Redesigning a nanobody against a GSKIP domain

The target was a GSKIP domain-containing protein from Flustrina: MEDYDLRNECSRIITEIQPHVSSAEVSKTLEYTYSVAHMNLVTKEDIKMCVRLTARGFEIVGDEFDTANKEPTITYELIDQLLSDLSPKYRESFSYLLAQKLQNLQ

The starting nanobody, numbered sequentially along its chain: QVQLQESGGGLVQAGGSLRLSCAASGSLSGFFSMGWYRQAPGKQREFVAISFGDISGVAGSVKGRFTISRDNAKNTVYLQMNSLEPEDTAVYYCNVWLAGRDYWGQGTQVTVSA

Predicted complex (target, then binder):
């Protein structure tokens, strides 16, 4: 059976999104287990948030680092959807990279 | 479709304050962000502030001076601008991000004189 460990998924996501955010790292104080992970993000707009990852997806649980004190109203299937709603510079960063690659193929 | 109406721009002396308002109307459903951008002559449009749910933020260049707030009942976002400097002179645009699309207002001029 394939090992299912959200810590591995969280670590992979943090690596993937680094170019498109100011910072992303695992929370050092909130739950970080095979079934629940927390990460601290800062967007390029300087917006801080704490995001929880579970089998249901991604939820914003705090507006400060290491904080899970908000009732989430949205569960996102993909971190890209969450960041696209909150960070215009995240959307722009991905679009710029795609446009650059298309120009290089021509 | 979404319509945006900005107000509150004008001429103010350096050190002064202004409050911008933007009311959104039309086909507003689900969760959407509201925010502010600005564009000075000869420069690119730049991010100023965003509000989405209980999360908000402002650009580093205006942190401590500008505050964004939102009245969800009125679908209205506000930009409180304090300690204004001549460098804040620009056309300020309201923005809505809804269902994968940007909507823009017509802009309101803010001019800060020395």
């Amino acid at each position: 059976m394939e090992d299912y460990d959200l810590r591995n998924e969280c670590s992979r996501i943090i690596t993937e999104i680094q170019p498109h955010v100011s910072s992303a790292e695992v929370s050092k104080t909130l739950e970080y287990t095979y079934s629940v992970a927390h990460m601290n993000l800062v967007t390029k707009e300087d917006i801080k948030m704490c995001v929880r990852l579970t089998a249901r997806g991604f939820e914003i649980v705090g507006d400060e680092f290491d904080t899970a004190n908000k009732e989430p109203t949205i569960t996102y299937e993909l971190i890209d959807q969450l960041l696209s709603d909150l960070s215009p510079k995240y959307r722009e960063s991905f679009s710029y990279l795609l446009a650059q690659k298309l120009q290089n193929l021509q | 479709q979404v319509q945006l109406q900005e107000s509150g721009g004008g001429l103010v002396q350096a050190g002064g304050s202004l409050r911008l308002s933007c009311a959104a109307s039309g086909s507003l459903s689900g969760f959407f962000s509201m925010g502010w951008y600005r564009q000075a002559p000869g420069k690119q449009r730049e991010f100023v502030a965003i509000s989405f749910g209980d999360i908000s933020g402002v650009a580093g260049s205006v942190k401590g001076r500008f505050t964004i707030s939102r009245d969800n009942a009125k679908n209205t976002v506000y930009l409180q601008m304090n300690s204004l400097e001549p460098e804040d002179t620009a056309v300020y645009y309201c923005n809505v991000w809804l269902a994968g699309r940007d909507y823009w207002g017509q802009g309101t001029q803010v001019t800060v004189s020395a």

All structures and effects on binding were computed, not measured by experiment.

1. F52H/G53V changed the nanobody's CDR2, where F52 lay against the target's I74, D85 and L86 and G53 made no lasting contact. The computed outcome was positive for binding, and this became the working design. H52 hydrogen-bonded to target Y76, V53 met target T73 and I74, and binder S33 gained a hydrogen bond to the target's D85 backbone. Either replacement could have helped.

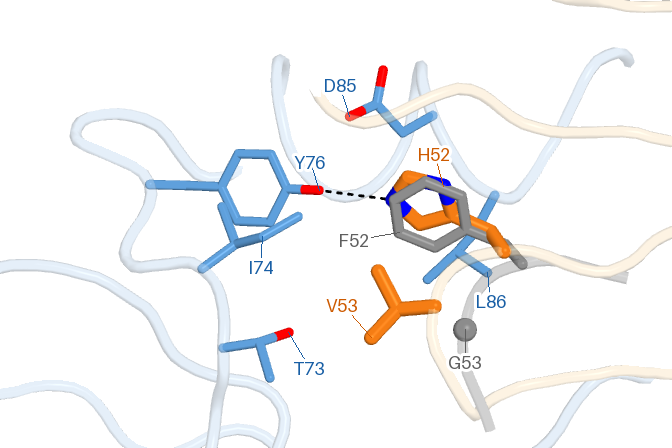
F52H/G53V near target T73, I74, Y76, D85 and L86, with old side chains gray, new ones orange and target residues blue. These views use one predicted model apiece and draw its polar contacts as dashes; the text goes by what most predictions agree on, which may be fewer bonds.

2. F31M/I50E/G57N replaced CDR1's F31, which touched target I74, and CDR2's I50 and G57, which met target L86 and grazed I47, respectively. The predicted effect on binding was strongly negative. No reliable pose emerged. Putting a charge against leucine may have been costly, though no replacement was tested alone.

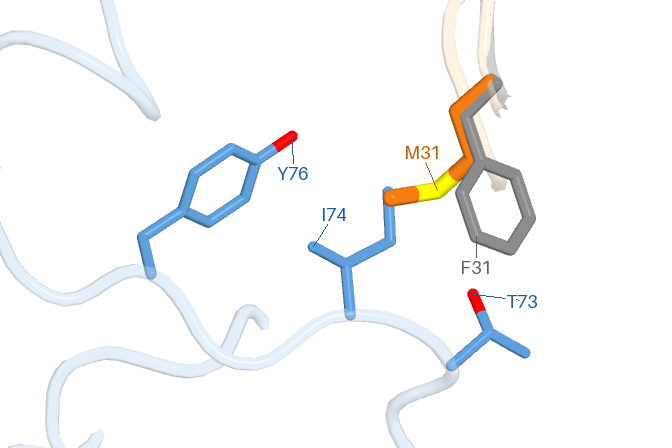
F31M, overlaid on the earlier pose, near target T73, I74 and Y76.

3. V53G/W97F altered V53, beside target T73 and I74, and CDR3's W97, which hydrogen-bonded to target D85 and leaned on R91. The predicted call was unfavorable. G53 lost its contacts, and binder S33 its hydrogen bond. F97 reached both target residues but lacked tryptophan's hydrogen-bond donor, so either change could have mattered.

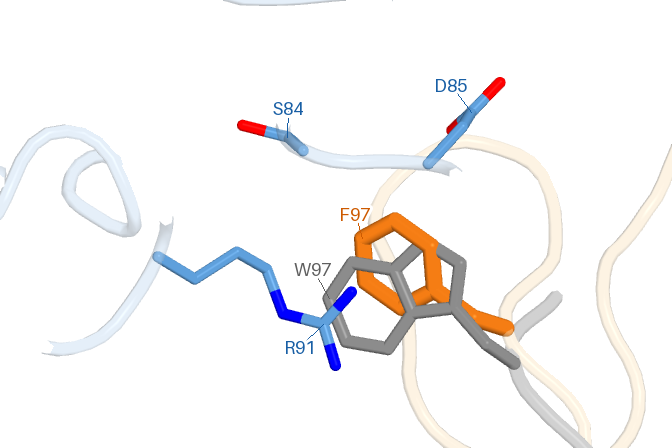
W97F near target S84, D85 and R91.

4. D102E lengthened the CDR3 side chain that formed a salt bridge with target R91. What it did, in the model, was sharply reduce binding. The bridge survived and binder W97 gained packing against target D85, so the contacts did not explain the drop. Perhaps the shorter aspartate suited the spacing.

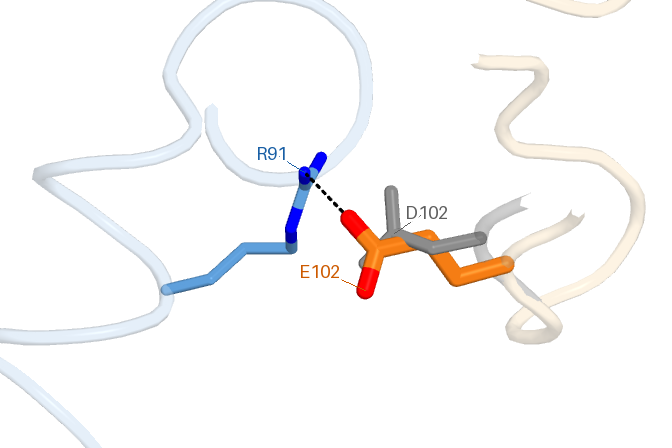
D102E beside target R91.

5. H52L/W97Y replaced the binder's hydrogen-bonding partners for target Y76 and D85, respectively. Predicted affinity was roughly maintained, and the working design stayed. L52 rested against target I74 and L86, and Y97 against S84, D85 and R91. New packing may have offset the two lost bonds.

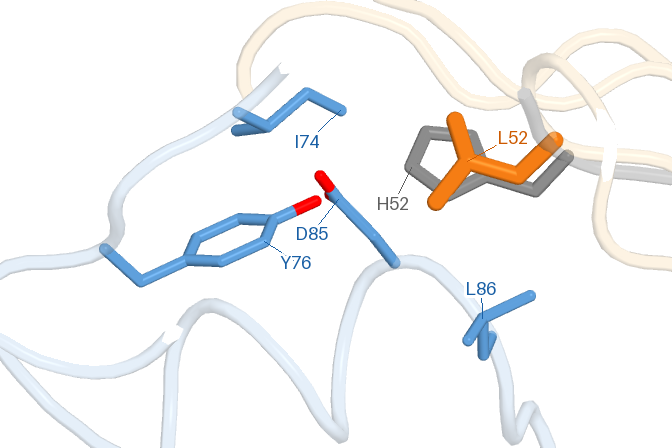
H52L near target I74, Y76, D85 and L86.

6. I55L/S56T/G57P changed a CDR2 stretch where I55 contacted target I60, D63 and L86, while S56 and G57 brushed target I47. The short version: binding was predicted to be worse. L55 traded target D63 for K70, T56 lost contact, and P57 settled against I47. Proline's rigidity or leucine's different branching may have fitted poorly.

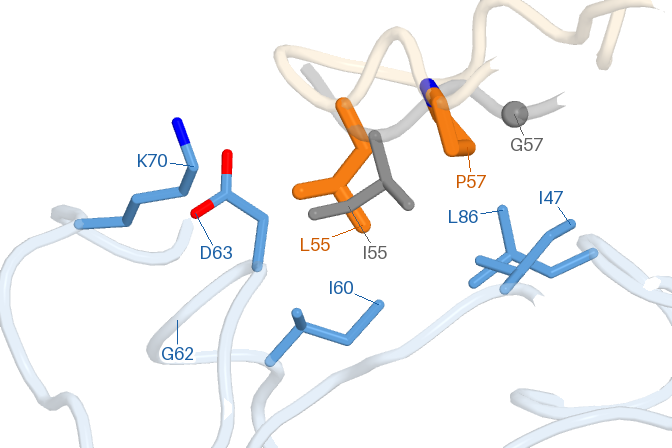
I55L/G57P near target I47, I60, G62, D63, K70 and L86.

7. F32N replaced a CDR1 phenylalanine with no consistent target contact. The computed result was positive for binding, and F32N joined the working design. N32 touched target I74 and hydrogen-bonded to D85, although binder F31 left I74 and H52 left D85. A compact amide probably suited the target's carboxylate better than a nonpolar ring.

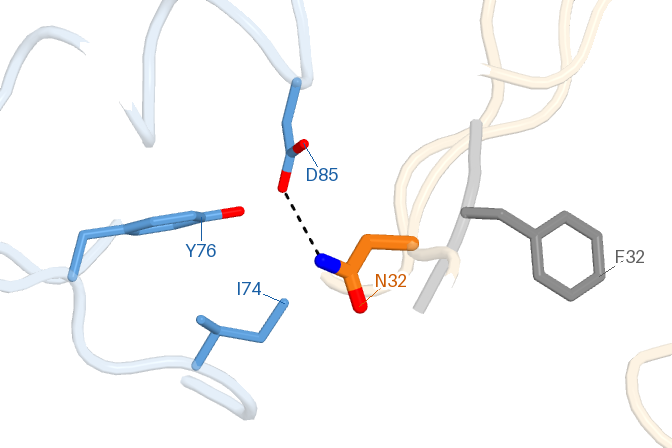
F32N near target I74, Y76 and D85.

8. L28I/D54G/L98Y changed two leucines without stable target contacts, in CDR1 and CDR3, plus CDR2's D54, which touched target I60 and P72 and hydrogen-bonded to T73. The predicted effect on binding was negative. G54 only skimmed target K70, binder N32 lost its contacts, and I28 and Y98 made none. Removing the side chain at 54 may have loosened the neighboring loops.

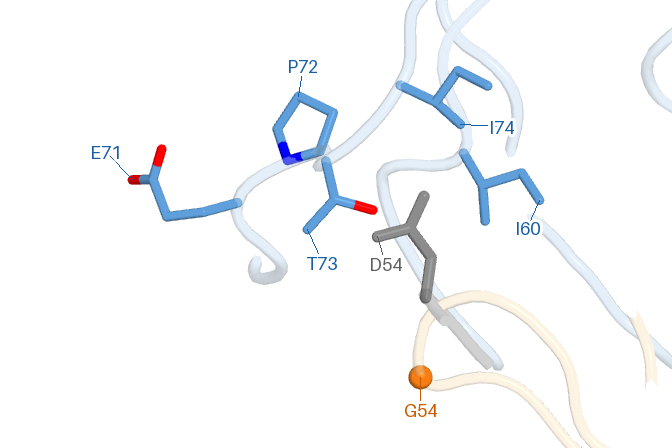
D54G near target I60, E71, P72, T73 and I74.

9. D102W put a large aromatic residue in place of the aspartate paired with target R91. The computed verdict was strongly unfavorable. W102 lay against target P88 and R91, but that packing apparently could not substitute for a well-placed salt bridge.

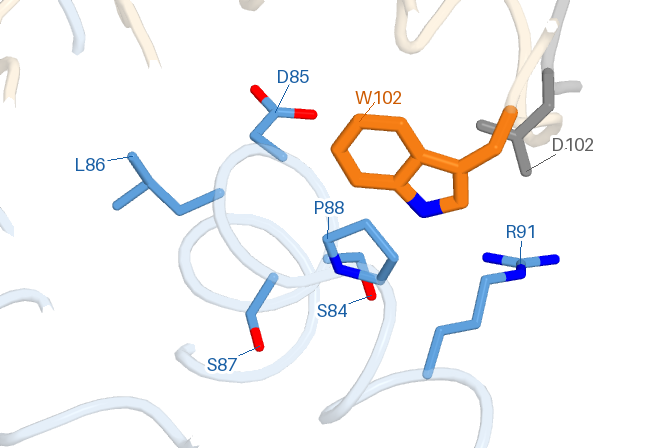
D102W near target S84, D85, L86, S87, P88 and R91.

10. N32V/W97Q replaced N32, which met target I74 and D85, and W97, which rested on target R91. The pair was predicted to reduce binding greatly. The complex could not be modelled with confidence. Valine's side chain cannot hydrogen-bond and glutamine lacks a broad ring, so both were plausible causes.

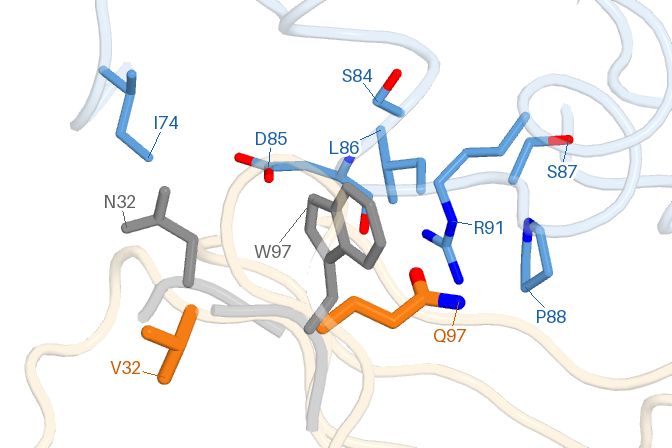
N32V/W97Q, overlaid on the earlier pose, near target I74, residues S84 through P88, and R91.

11. S33G/D102Y altered CDR1's S33, bonded to the target's D85 backbone, and D102, paired with target R91. Predicted affinity worsened markedly. G33 made no lasting contact, while Y102 touched and hydrogen-bonded to R91. A neutral partner may have served the arginine less well, though losing the serine could also have contributed.

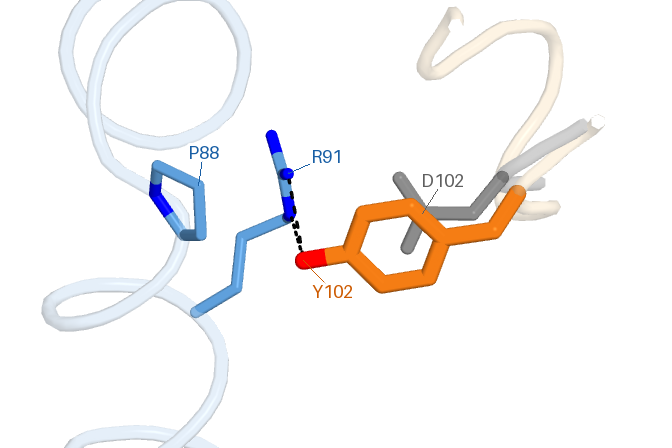
D102Y near target P88 and R91.

12. N32T/D54Y replaced the binder residues hydrogen-bonded to target D85 and T73, respectively. In short, the model pointed to much worse binding. T32 lost its contacts, whereas Y54 bonded to target T73 and the I74 backbone. Those bonds evidently were not enough; the missing asparagine or tyrosine's bulk may have been responsible.

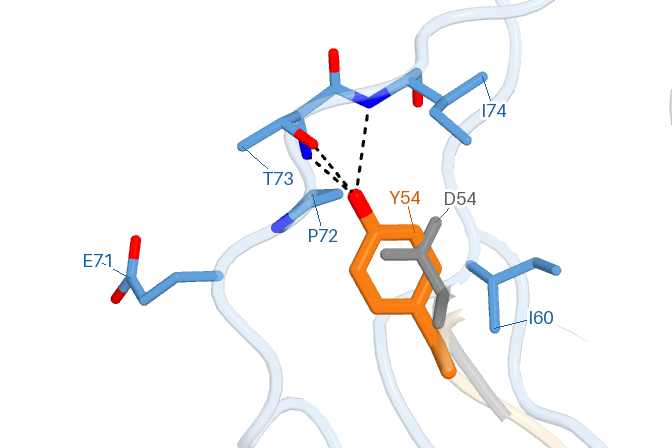
D54Y near target I60, E71, P72, T73 and I74.

13. S29F/N32Y/V53G changed CDR1's S29, which had no regular target partner, along with N32 and V53, which both touched target I74. The computed outcome was strongly negative for binding. None of the new residues held a contact, and binder D54 lost its bonds to target T73. Binder F31 and H52 regained contacts, apparently too little to compensate.

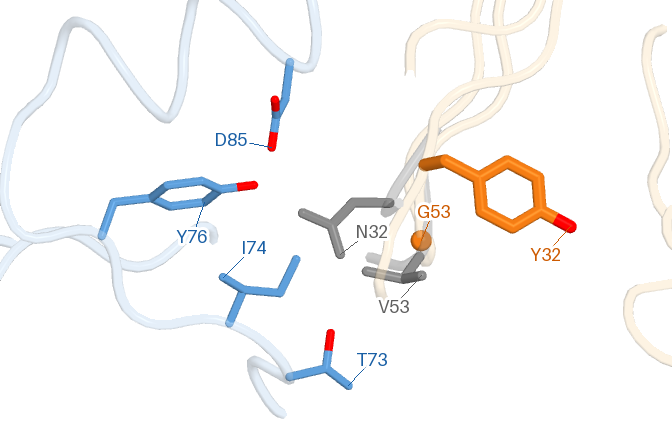
N32Y/V53G near target T73, I74, Y76 and D85.

14. N32S/I50P/D54G replaced binder residues contacting target D85, L86 and T73, respectively. The expected effect on binding was strongly negative. No dependable binding pose was found. Proline may have distorted the start of CDR2, but all three contacts were disturbed together.

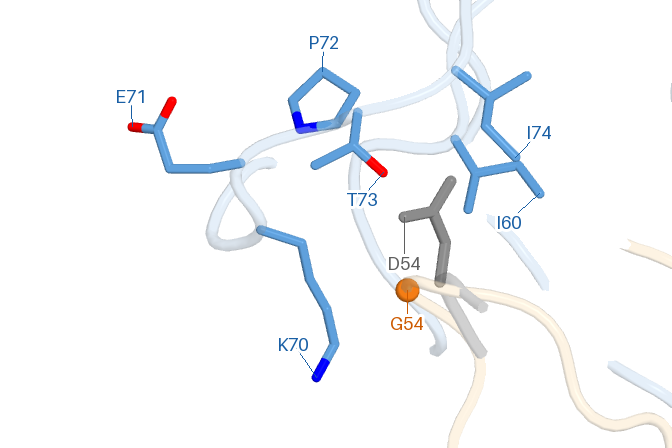
D54G near target I60, K70, E71, P72, T73 and I74.

15. I50H/D54L/W97L changed the binder residues lying against target L86, T73 and R91, respectively. The predicted call was highly unfavorable. The nanobody's placement became uncertain, leaving no contacts to interpret. A polar ring beside the target's leucine, or the loss of tryptophan's broad surface, could have contributed.

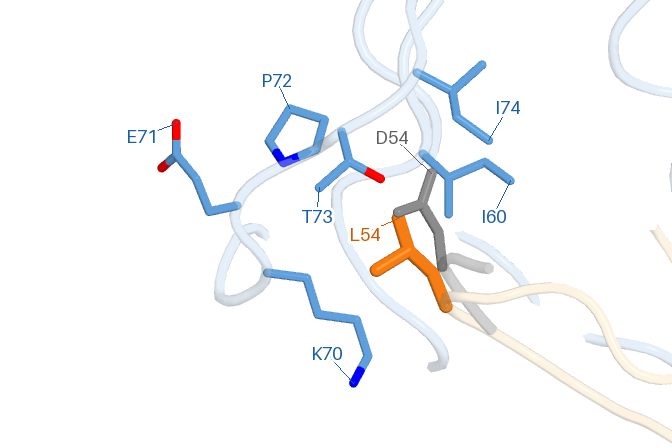
D54L near target I60, K70, E71, P72, T73 and I74.

16. S29N replaced a CDR1 serine that stayed clear of the target. In the model, it left binding about as it was, and it was not adopted. N29 also stayed clear, which probably explained the tolerance.

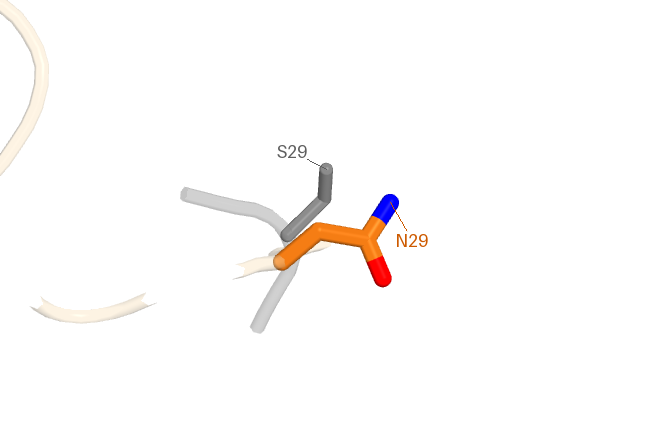
S29N, with no target residue close enough to be drawn.

17. S29N/D54V/L98Y changed two binder residues without lasting contacts, plus D54, which touched target I60 and P72 and bonded to T73. Predicted affinity improved, and all three entered the working design. V54 nestled against target I60 and K70, while N29 and Y98 made no stable contacts. The bonds to T73 were therefore dispensable here, and a compact hydrophobic side chain may have suited I60. S29N alone had been neutral, but D54V and L98Y were never separated.

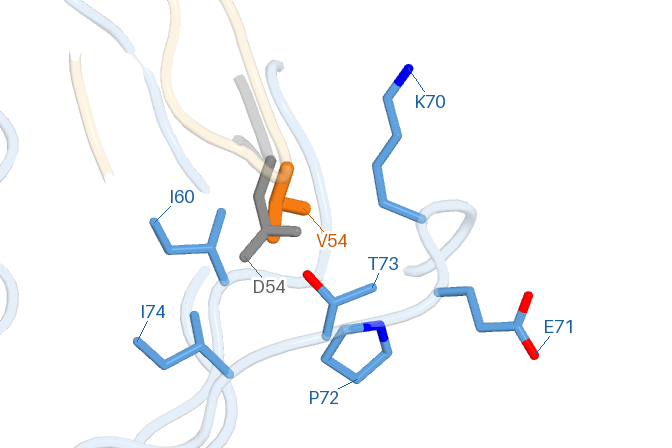
D54V near target I60, K70, E71, P72, T73 and I74.

18. S33H/H52Y enlarged S33, bonded to the target's D85 backbone, and H52, which touched target I60 and L86 and bonded to Y76. The short version: far worse predicted binding. The model gave no trustworthy pose. Either larger side chain might have crowded the interface.

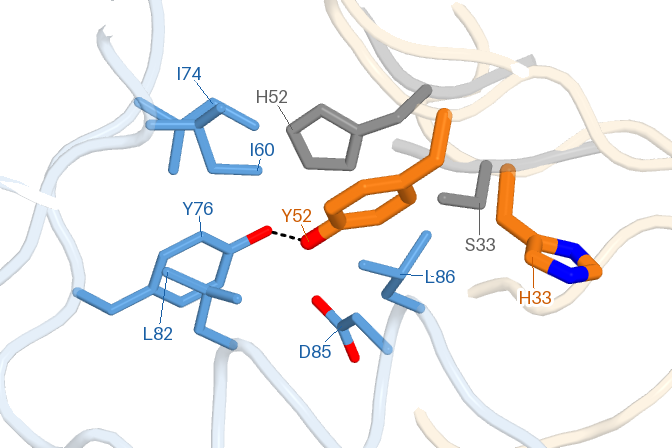
S33H/H52Y near target I60, I74, Y76, L82, D85 and L86.

19. S33N/G57V/W97E replaced S33 at the target's D85 backbone, G57 at the fringe of target I47, and W97 against target S84 and R91. The computed result was strongly negative for binding. No convincing pose emerged. Glutamate near the target's D85 might have been repelled, though the other replacements could also have hurt.

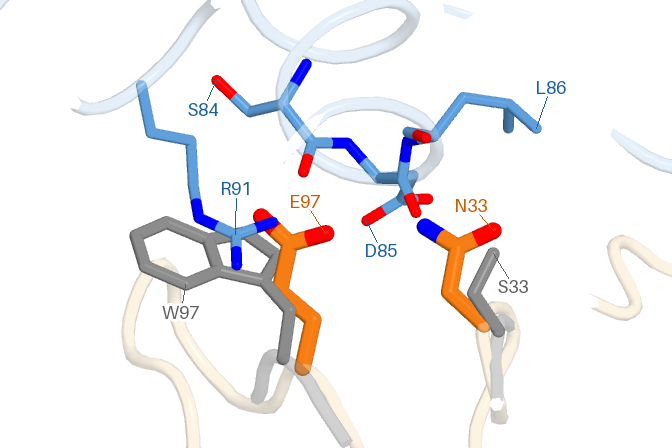
S33N/W97E, overlaid on the earlier pose, near target S84, D85, L86 and R91.

Design 17 was the best overall, carrying S29N/F32N/F52H/G53V/D54V/L98Y, with a confidently modelled interface and far better predicted binding than the start.

Its sequence was: QVQLQESGGGLVQAGGSLRLSCAASGSLNGFNSMGWYRQAPGKQREFVAISHVVISGVAGSVKGRFTISRDNAKNTVYLQMNSLEPEDTAVYYCNVWYAGRDYWGQGTQVTVSA

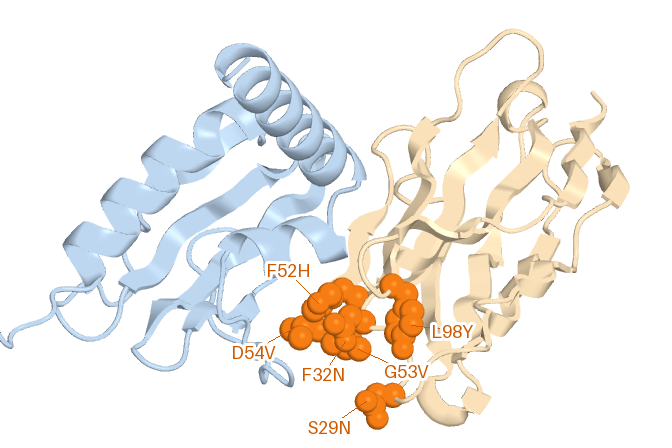
The final complex, with the target pale blue, the binder pale orange and side chains differing from the start as orange spheres.

For this target, the predictions favored a hydrophobic CDR2 surface supported by precise polar contacts. Binder I50, V53, V54 and I55, with framework F47, covered target I47, M49, I60, I74 and L86. Binder H52 added a hydrogen bond to target Y76, although leucine was tolerated there alongside W97Y. Target D85 was best served by small polar side chains, the binder's N32 and S33. Target R91 was best met by aspartate at binder position 102 and a large aromatic residue, tryptophan or possibly tyrosine, at 97.

The clearest thing to avoid was replacing D102, even with glutamate. The predictions also disfavored designs that gave up N32 or S33, put glycine at 53 or 54, placed a polar residue or proline at 50, or removed the aromatic ring at 97, although that evidence came from combined replacements.